# Designing a nanobody against YhfK

The target is the putative sugar epimerase YhfK from Bacillaceae.

Target sequence: MNYTILHPGGLLNEPGTGKIKAADYVVRDTIPREDVAQTAVAALNEEKTYHRAFDLVTGETEIKEALKNI

Starting nanobody, numbered sequentially along the chain: QVQLVESGGGLVQPGGSLRLSCAASRSISSFDFMGWYRQAPGKERESVASHLFDDITLYADSVKGRFTISRDNAKNTVYLQMNSLKPEDTAVYYCTTLRSFIASASWGQGTQVTVSS

Here is the predicted structure of the unmutated complex.
């Protein structure tokens, strides 16, 4: 089974921005729950995330692009 | 490891309705994400409907207003109600779940939906 483990920062109830920072380590920060949800949905189709674990917070990169570069 | 079995697909006329079911082998109340995806021949698999954190629901633009995702924790089942079906909805439909932010990429056999006159 292929799976991806997401370690989001502090969850906010604010509208999603559609932009994240995803890496093996990020400085602890926050992220809207909507962006975590959209990242999880995108990760299911992104082979570069399979069998990986990574941190994610609000950032400057579109979710799909961030996952391709992880 | 949870086992998921999709069912409820079939052949339906345009404008018709189907309800897909995704039965889980154990309690789904601990999952943070339940989602439906579909793949038509020659196309990439796409997200159709997702439900997260008990209060976030996402739909693809092509299905908004026609499809509704829901879950019944007592029955360990996730549903996709599909109304006003179009030929473009023809695809194999798959479900998946996340627990503790573990996105799974395992794709089973799915359930075929065919919309044709």
């Amino acid at each position: 089974m292929n799976y991806t483990i997401l370690h989001p920062g502090g969850l906010l109830n604010e509208p999603g921005t559609g932009k994240i920072k995803a890496a093996d380590y990020v400085v602890r920060d926050t992220i809207p729950r909507e962006d975590v949800a959209q990242t999880a949905v995108a990760a299911l189709n992104e082979e570069k995330t399979y069998h990986r674990a990574f941190d994610l917070v609000t950032g400057e990169t579109e979710i799909k692009e961030a996952l391709k570069n992880i | 490891q949870v086992q998921l079995v999709e069912s409820g697909g079939g052949l339906v006329q345009p404008g018709g309705s189907l309800r897909l079911s995704c039965a889980a082998s154990r309690s789904i109340s601990s999952f943070d994400f339940m989602g439906w995806y579909r793949q038509a021949p020659g196309k990439e698999r796409e997200s159709v409907a997702s439900h997260l954190f008990d209060d976030i629901t996402l739909y693809a633009d092509s299905v908004k207003g026609r499809f509704t995702i829901s879950r019944d924790n007592a029955k360990n089942t996730v549903y996709l109600q599909m109304n006003s079906l179009k030929p473009e909805d023809t695809a194999v439909y798959y479900c998946t779940t996340l627990r503790s932010f573990i996105a799974s990429a395992s794709w089973g056999q799915g359930t075929q939906v065919t919309v044709s006159s």

All structures and effects on binding described here are computed rather than measured.

## CDR3 and the target's N-terminal segment

Problem 1. What happens when the binder's CDR3 takes three edits: isoleucine 102 to tyrosine, alanine 103 to leucine and serine 104 to alanine?

Solution. The variant is predicted to bind more tightly and becomes the baseline, the design on which further edits are made. Tyr102 keeps the contact with target Tyr3 and adds Ile5. Leu103 preserves the backbone hydrogen bond to target Thr4 and lies against Thr4, Leu6 and Ala40, where alanine met Leu44. Ala104 rests on target Met1 and Tyr3, which serine only grazed. More nonpolar surface against the target's strand and helix probably helps, though no single edit can take the credit.

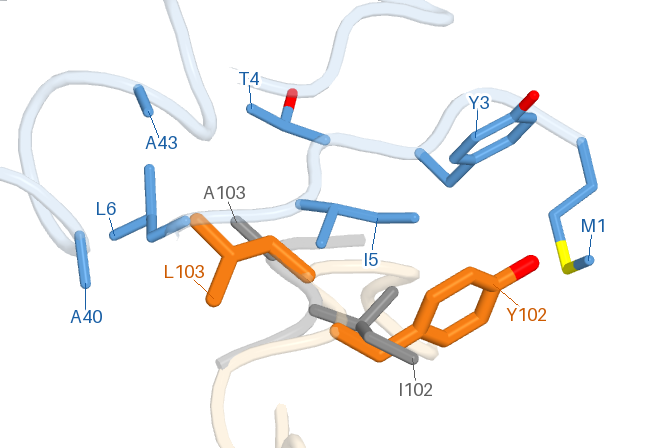
Alanine 103 to leucine and isoleucine 102 to tyrosine, with old side chains gray, new ones orange and target residues, including Tyr3, Ile5, Leu6 and Ala40, blue. Each close-up shows one of several predicted models, with close polar atoms joined by dashes; the discussion ignores those that don't recur across predictions.

Problem 2. How does the baseline respond to leucine 98 to phenylalanine with alanine 105 to proline, both in CDR3?

Solution. The pair is computed to be favorable and is carried forward. Phe98 touches target Leu44, as leucine did, and Pro105 settles against the same residue, which alanine hardly reached. The two may enclose this hydrophobic helix residue more fully, and proline may also stiffen the loop.

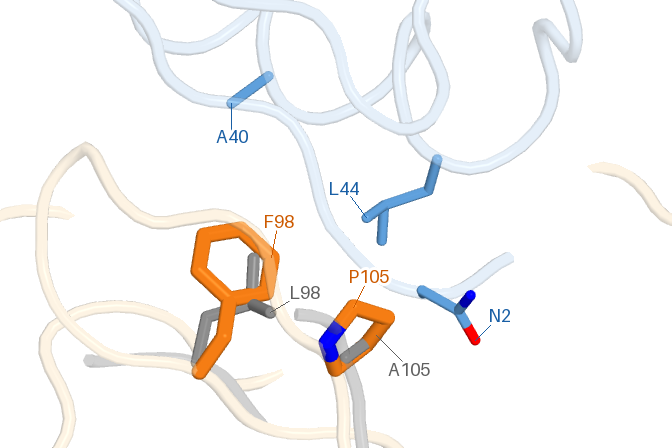
Leucine 98 to phenylalanine and alanine 105 to proline, beside target Asn2, Ala40 and Leu44.

## CDR2 and the target helix

Problem 3. What does leucine 52 to tryptophan do in CDR2?

Solution. It gives a far poorer predicted binder, so Leu52 stays. Leucine sits on target Ala37, and tryptophan reaches both Ala37 and Ala40, while binder Phe53 shifts from target Ala37 to Arg33. The indole may be too bulky to lie against the helix without disturbing its neighbors.

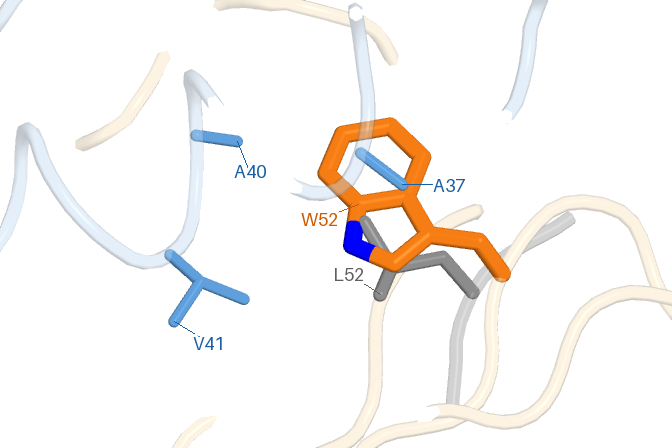
Leucine 52 to tryptophan, facing target Ala37, Ala40 and Val41.

Problem 4. Suppose CDR2 takes serine 50 to threonine, aspartate 55 to tyrosine and leucine 58 to phenylalanine. What follows?

Solution. The combination is expected to hurt greatly and is dropped. In the baseline, Ser50 skims target Val41, Asp55 forms a salt bridge with target Arg33, and Leu58 covers target Ala37 and Gln38. The variant cannot be placed reliably on the target, so its contacts offer no explanation. All three side chains grow, which makes crowding one possibility.

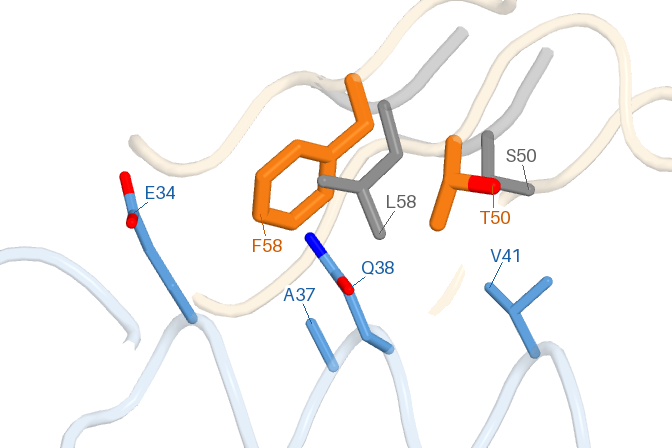
Leucine 58 to phenylalanine and serine 50 to threonine, near target Glu34, Ala37, Gln38 and Val41.

Problem 5. How does leucine 58 to valine fare alone?

Solution. It underperforms in silico and is not kept. Valine retains target Gln38 but trades Ala37 for Val41. Binder Phe53 also leaves target Ala37 for Arg33, and binder Phe33 loses target Leu44. The shorter, beta-branched side chain seems to match this stretch of helix less well than leucine.

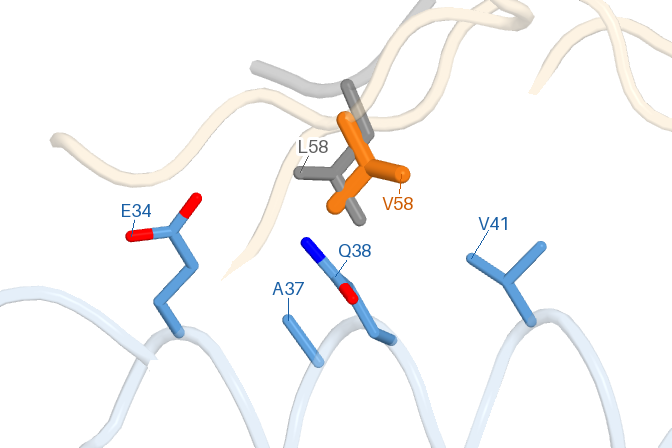
Leucine 58 to valine, with target Ala37, Gln38 and Val41.

## The loops across the strand and helix

Problem 6. In CDR3, what is the effect of leucine 103 to proline?

Solution. The variant is predicted to bind more weakly, and Leu103 remains. Proline keeps the backbone hydrogen bond to target Thr4 and touches the same Thr4, Leu6, Ala40 and Leu44, so its own contacts do not explain the result. Elsewhere, binder Tyr102 loses target Tyr3 and binder Phe33 loses target Leu44, although other contacts form. The constrained backbone may shift neighboring residues.

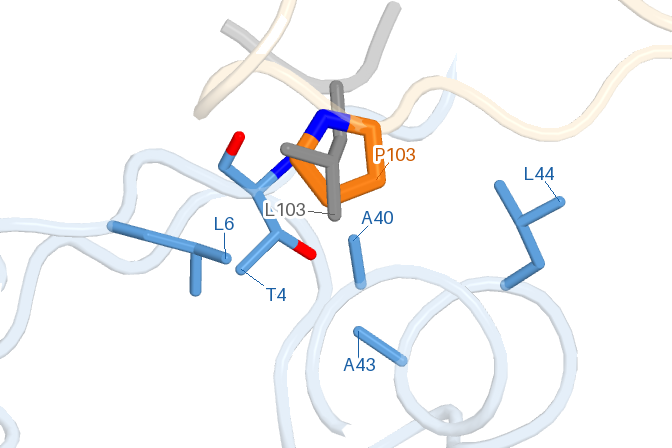
Leucine 103 to proline, among target Thr4, Leu6, Ala40 and Leu44.

Problem 7. What comes of combining phenylalanine 53 to proline in CDR2 with phenylalanine 101 to asparagine and leucine 103 to alanine in CDR3?

Solution. These edits are computed to be strongly unfavorable and are discarded. In the baseline, Phe53 meets target Val36 and Ala37, Phe101 meets target Leu6, Pro8 and Val36, and Leu103 spans the strand and helix. No dependable arrangement emerges for the variant. Removing three large hydrophobic side chains plausibly strips away much of the interface, but their separate roles are unresolved here.

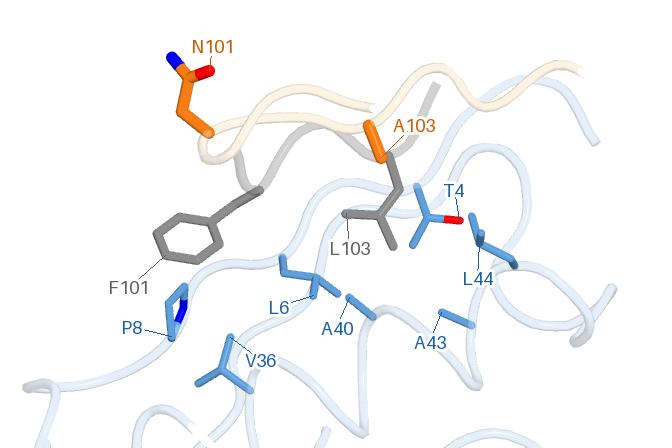
Leucine 103 to alanine and phenylalanine 101 to asparagine, with the variant laid onto the earlier design's pose near target Leu6, Pro8, Val36 and Ala40.

Problem 8. What happens with leucine 58 to glutamine in CDR2?

Solution. The variant underperforms by a wide margin in silico, so the baseline stands. Glutamine still lies against target Ala37 and Gln38, and adds a hydrogen bond to the backbone of Glu34. As with valine, binder Phe53 moves off target Ala37 and binder Phe33 loses target Leu44. The new bond may not repay the cost of taking a polar amide out of water.

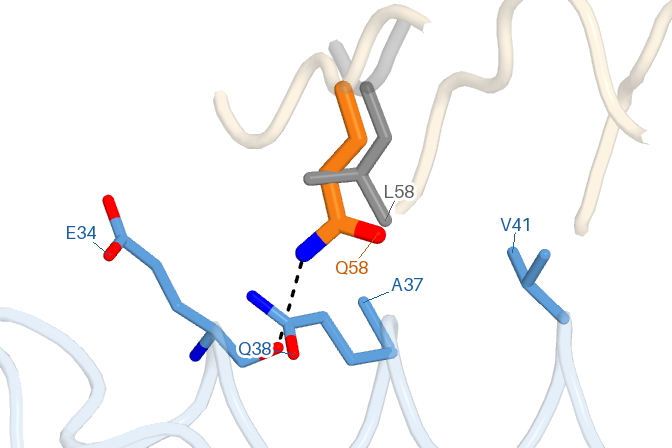
Leucine 58 to glutamine, beside target Glu34, Ala37 and Gln38.

Problem 9. How does the binder fare with phenylalanine 33 to isoleucine in CDR1 and phenylalanine 101 to leucine in CDR3?

Solution. It is a poorer predicted binder, and neither edit is kept. Phe33 rested on target Val41 and Leu44, whereas Ile33 only brushes Ala40. Leu101 holds the backbone hydrogen bond to target Leu6 and still touches Pro8, but loses the ring's packing against Leu6 and Val36. Both smaller side chains cover less hydrophobic surface, and either could be responsible.

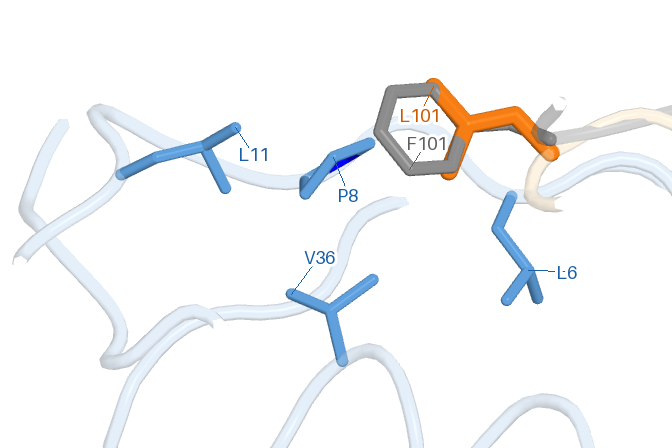
Phenylalanine 101 to leucine, near target Leu6, Pro8, Leu11 and Val36.

Problem 10. What does serine 100 to glycine do in CDR3?

Solution. The edit is expected to help and joins the baseline. Neither residue makes a lasting contact with the target. Binder Phe53 moves from target Ala37 to Arg33 and binder Phe33 loses target Leu44, but these shifts also occur in poorer variants, so contacts do not explain the gain. Glycine may allow a backbone conformation that suits the loop.

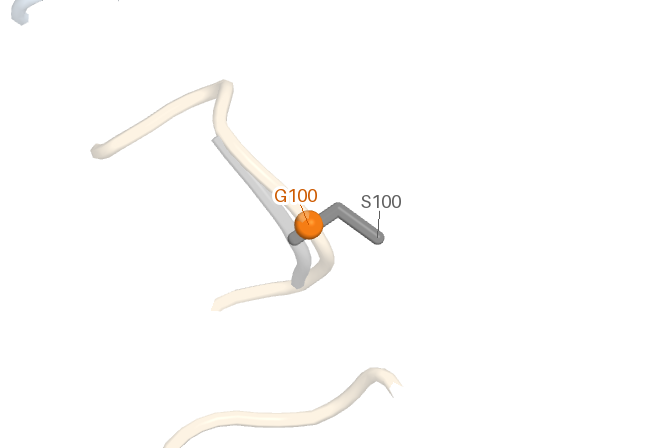
Serine 100 to glycine, with no target residue close enough to be drawn.

Problem 11. What if phenylalanine 98 to leucine and tyrosine 102 to isoleucine restore two starting residues in CDR3?

Solution. The variant is predicted to bind far more weakly, so both aromatic residues stay. Leu98 still touches target Leu44, while Ile102 keeps target Ile5 but loses Tyr3. Target Leu44 also loses its contact with binder Leu103 and the hydrogen bond its backbone received from Arg45 in the binder's framework. One or both rings may help seat the surrounding interface.

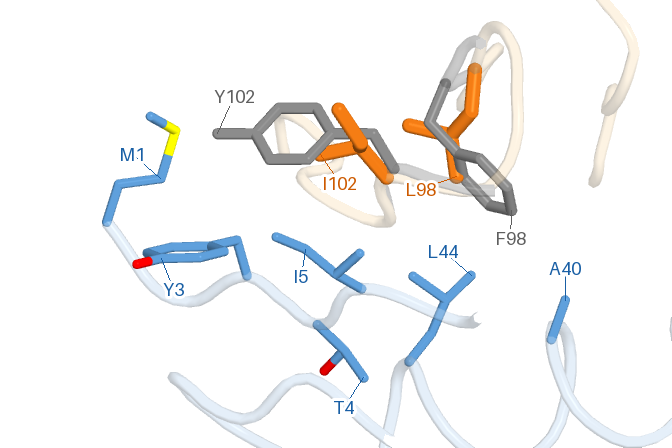
Tyrosine 102 to isoleucine and phenylalanine 98 to leucine, with target Tyr3, Ile5, Ala40 and Leu44.

## CDR2 near target Arg33 and Ala37

Problem 12. With Gly100 now in the binder, how does leucine 52 to tryptophan fare?

Solution. It is computed to be unfavorable and is again set aside. Tryptophan once more extends the contact from target Ala37 to Ala40. Binder Phe33 regains target Leu44, but binder Arg45 loses its hydrogen bond to that residue's backbone. Losses on two baselines suggest that the large ring fits poorly here despite touching more of the helix.

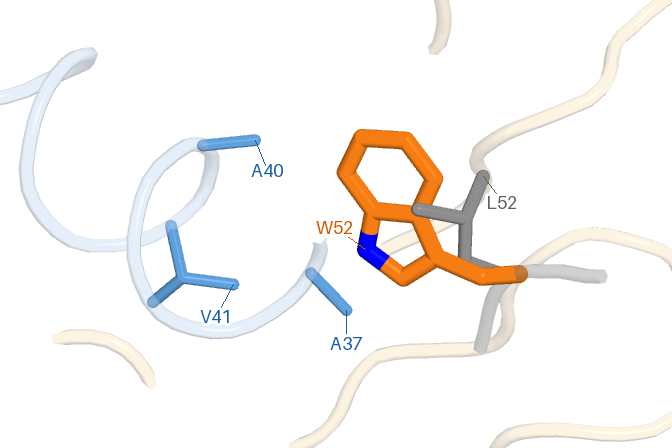
Leucine 52 to tryptophan, next to target Ala37, Ala40 and Val41.

Problem 13. What is the effect of phenylalanine 53 to proline by itself?

Solution. It is expected to hurt substantially, and Phe53 is retained. The ring lay against target Arg33, whereas proline finds no consistent partner. The salt bridge from binder Asp55 to Arg33 also disappears, as does the contact of binder Leu103 with target Leu44. Proline probably removes useful packing surface and may distort CDR2 as well.

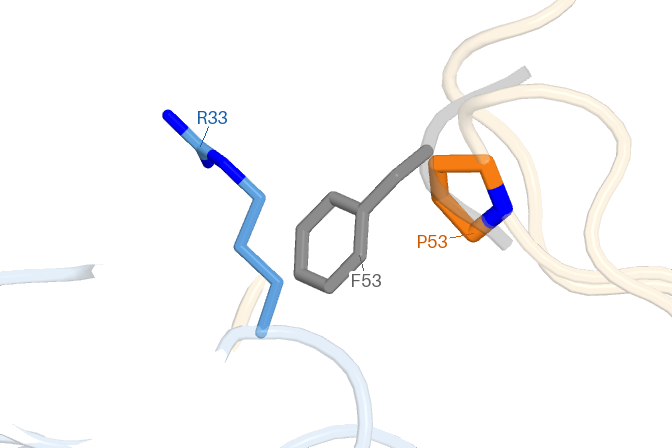
Phenylalanine 53 to proline, near target Arg33.

## The target surface from Pro8 to Arg33

Problem 14. How does phenylalanine 101 to isoleucine, in CDR3, compare with the baseline?

Solution. It underperforms in silico and is dropped. Isoleucine keeps both the backbone hydrogen bond and the packing with target Leu6, but reaches neither Pro8 nor Val36. Binder Phe53 gains target Ala37, apparently without making up the loss. Hydrophobicity alone seems insufficient where the phenyl ring bridges strand and helix.

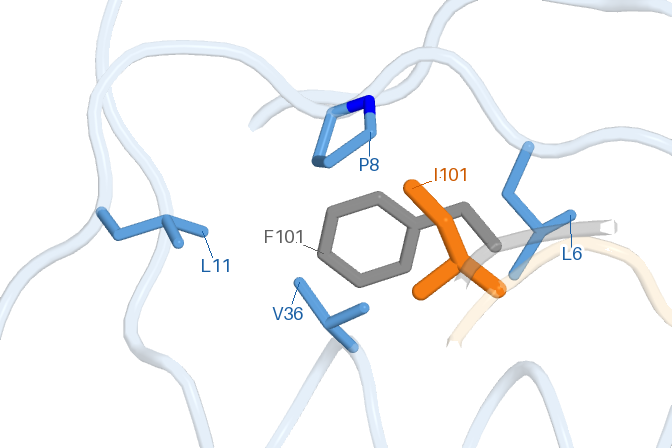
Phenylalanine 101 to isoleucine, facing target Leu6, Pro8 and Val36.

Problem 15. What results from phenylalanine 101 to histidine together with proline 105 to leucine?

Solution. The variant is a much poorer predicted binder, leaving the baseline unchanged. His101 loses the backbone hydrogen bond to target Leu6 and only grazes Ile5, Leu6 and His7. Leu105 still meets target Leu44, but binder Phe98 no longer does, and the binder's Tyr37 and Arg45 lose hydrogen bonds to the helix backbone. New contacts elsewhere suggest a shifted binder. The more polar ring, the loss of proline's rigidity, or both may be the cause.

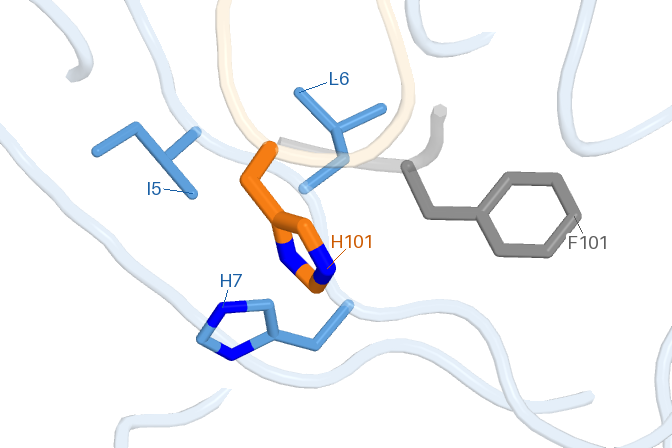
Phenylalanine 101 to histidine, with the old binder laid onto the new pose near target Ile5, Leu6 and His7.

Problem 16. What about phenylalanine 33 to leucine in CDR1, paired with phenylalanine 101 to tyrosine?

Solution. The pair is computed to be roughly neutral and is not adopted. Tyr101 reproduces the backbone hydrogen bond to target Leu6 and the packing against Leu6, Pro8 and Val36. Leu33 scarcely reaches target Val41, on which Phe33 rested, while binder Leu52 picks up that contact. A six-membered aromatic ring appears to suit position 101, although the two edits could be offsetting each other.

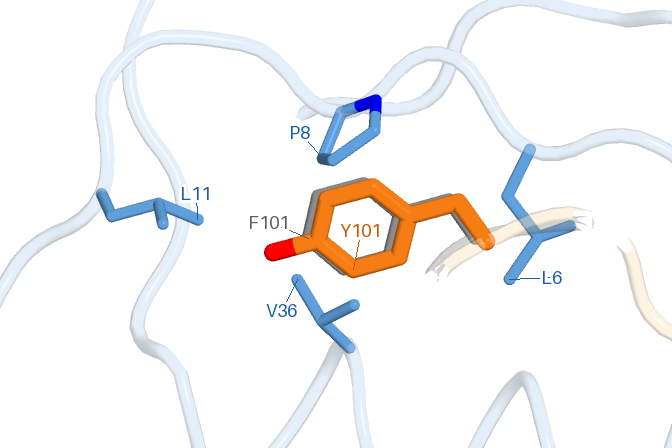
Phenylalanine 101 to tyrosine, among target Leu6, Pro8, Leu11 and Val36.

Problem 17. In CDR2, what does aspartate 55 to arginine do?

Solution. The variant outperforms the baseline in silico and replaces it. The salt bridge with target Arg33 gives way to two nearby positive charges, which would ordinarily repel, so this contact does not explain the gain. Meanwhile, binder Phe53 moves from target Arg33 to Ala37, and binder Ile56 also gains Ala37. The loop may sit better on the helix, although Phe53 makes the same move in the neutral trial 16.

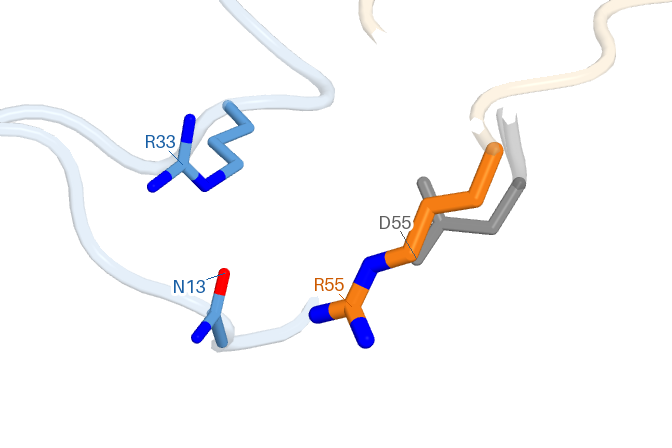
Aspartate 55 to arginine, near target Asn13 and Arg33.

## The whole interface

The best design comes from trial 17 and is a far better predicted binder than the start, with a confidently modelled interface. It carries Arg55, Phe98, Gly100, Tyr102, Leu103, Ala104 and Pro105.

Final sequence: QVQLVESGGGLVQPGGSLRLSCAASRSISSFDFMGWYRQAPGKERESVASHLFDRITLYADSVKGRFTISRDNAKNTVYLQMNSLKPEDTAVYYCTTFRGFYLAPSWGQGTQVTVSS

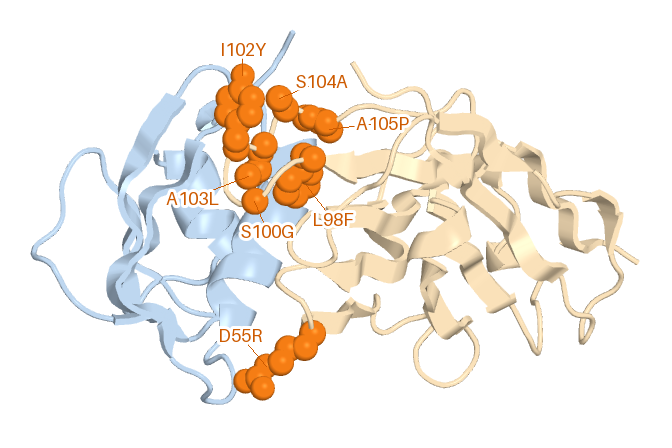
The whole final complex, with the target pale blue, the binder pale orange and side chains that differ from the start as orange spheres.

The predictions favor a CDR3 that hydrogen bonds to the backbone of target Thr4 and Leu6 through positions 103 and 101 while covering the nonpolar surface between strand and helix. Position 101 prefers phenylalanine, or perhaps tyrosine, reaching target Leu6, Pro8 and Val36, and position 103 suits leucine. Tyr102 covers target Tyr3 and Ile5, Ala104 meets target Met1, and Phe98 and Pro105 gather around target Leu44, though these four are tested only in combinations. Glycine is favored at 100 without any lasting contact.

Along the target helix, the predictions favor leucines at binder positions 52 and 58 and phenylalanine at 53, all around target Ala37, and arginine over aspartate at 55. Binder Phe33 covers target Val41, while the unedited framework residues Tyr37 and Arg45 supply hydrogen bonds to the helix.

They disfavor tryptophan at 52, proline at 53 or 103, a shorter or polar side chain at 58, smaller side chains at 101, and removing the rings at 98 and 102 together. Overall, they reward well-fitted nonpolar packing more consistently than an extra hydrogen bond or a salt bridge.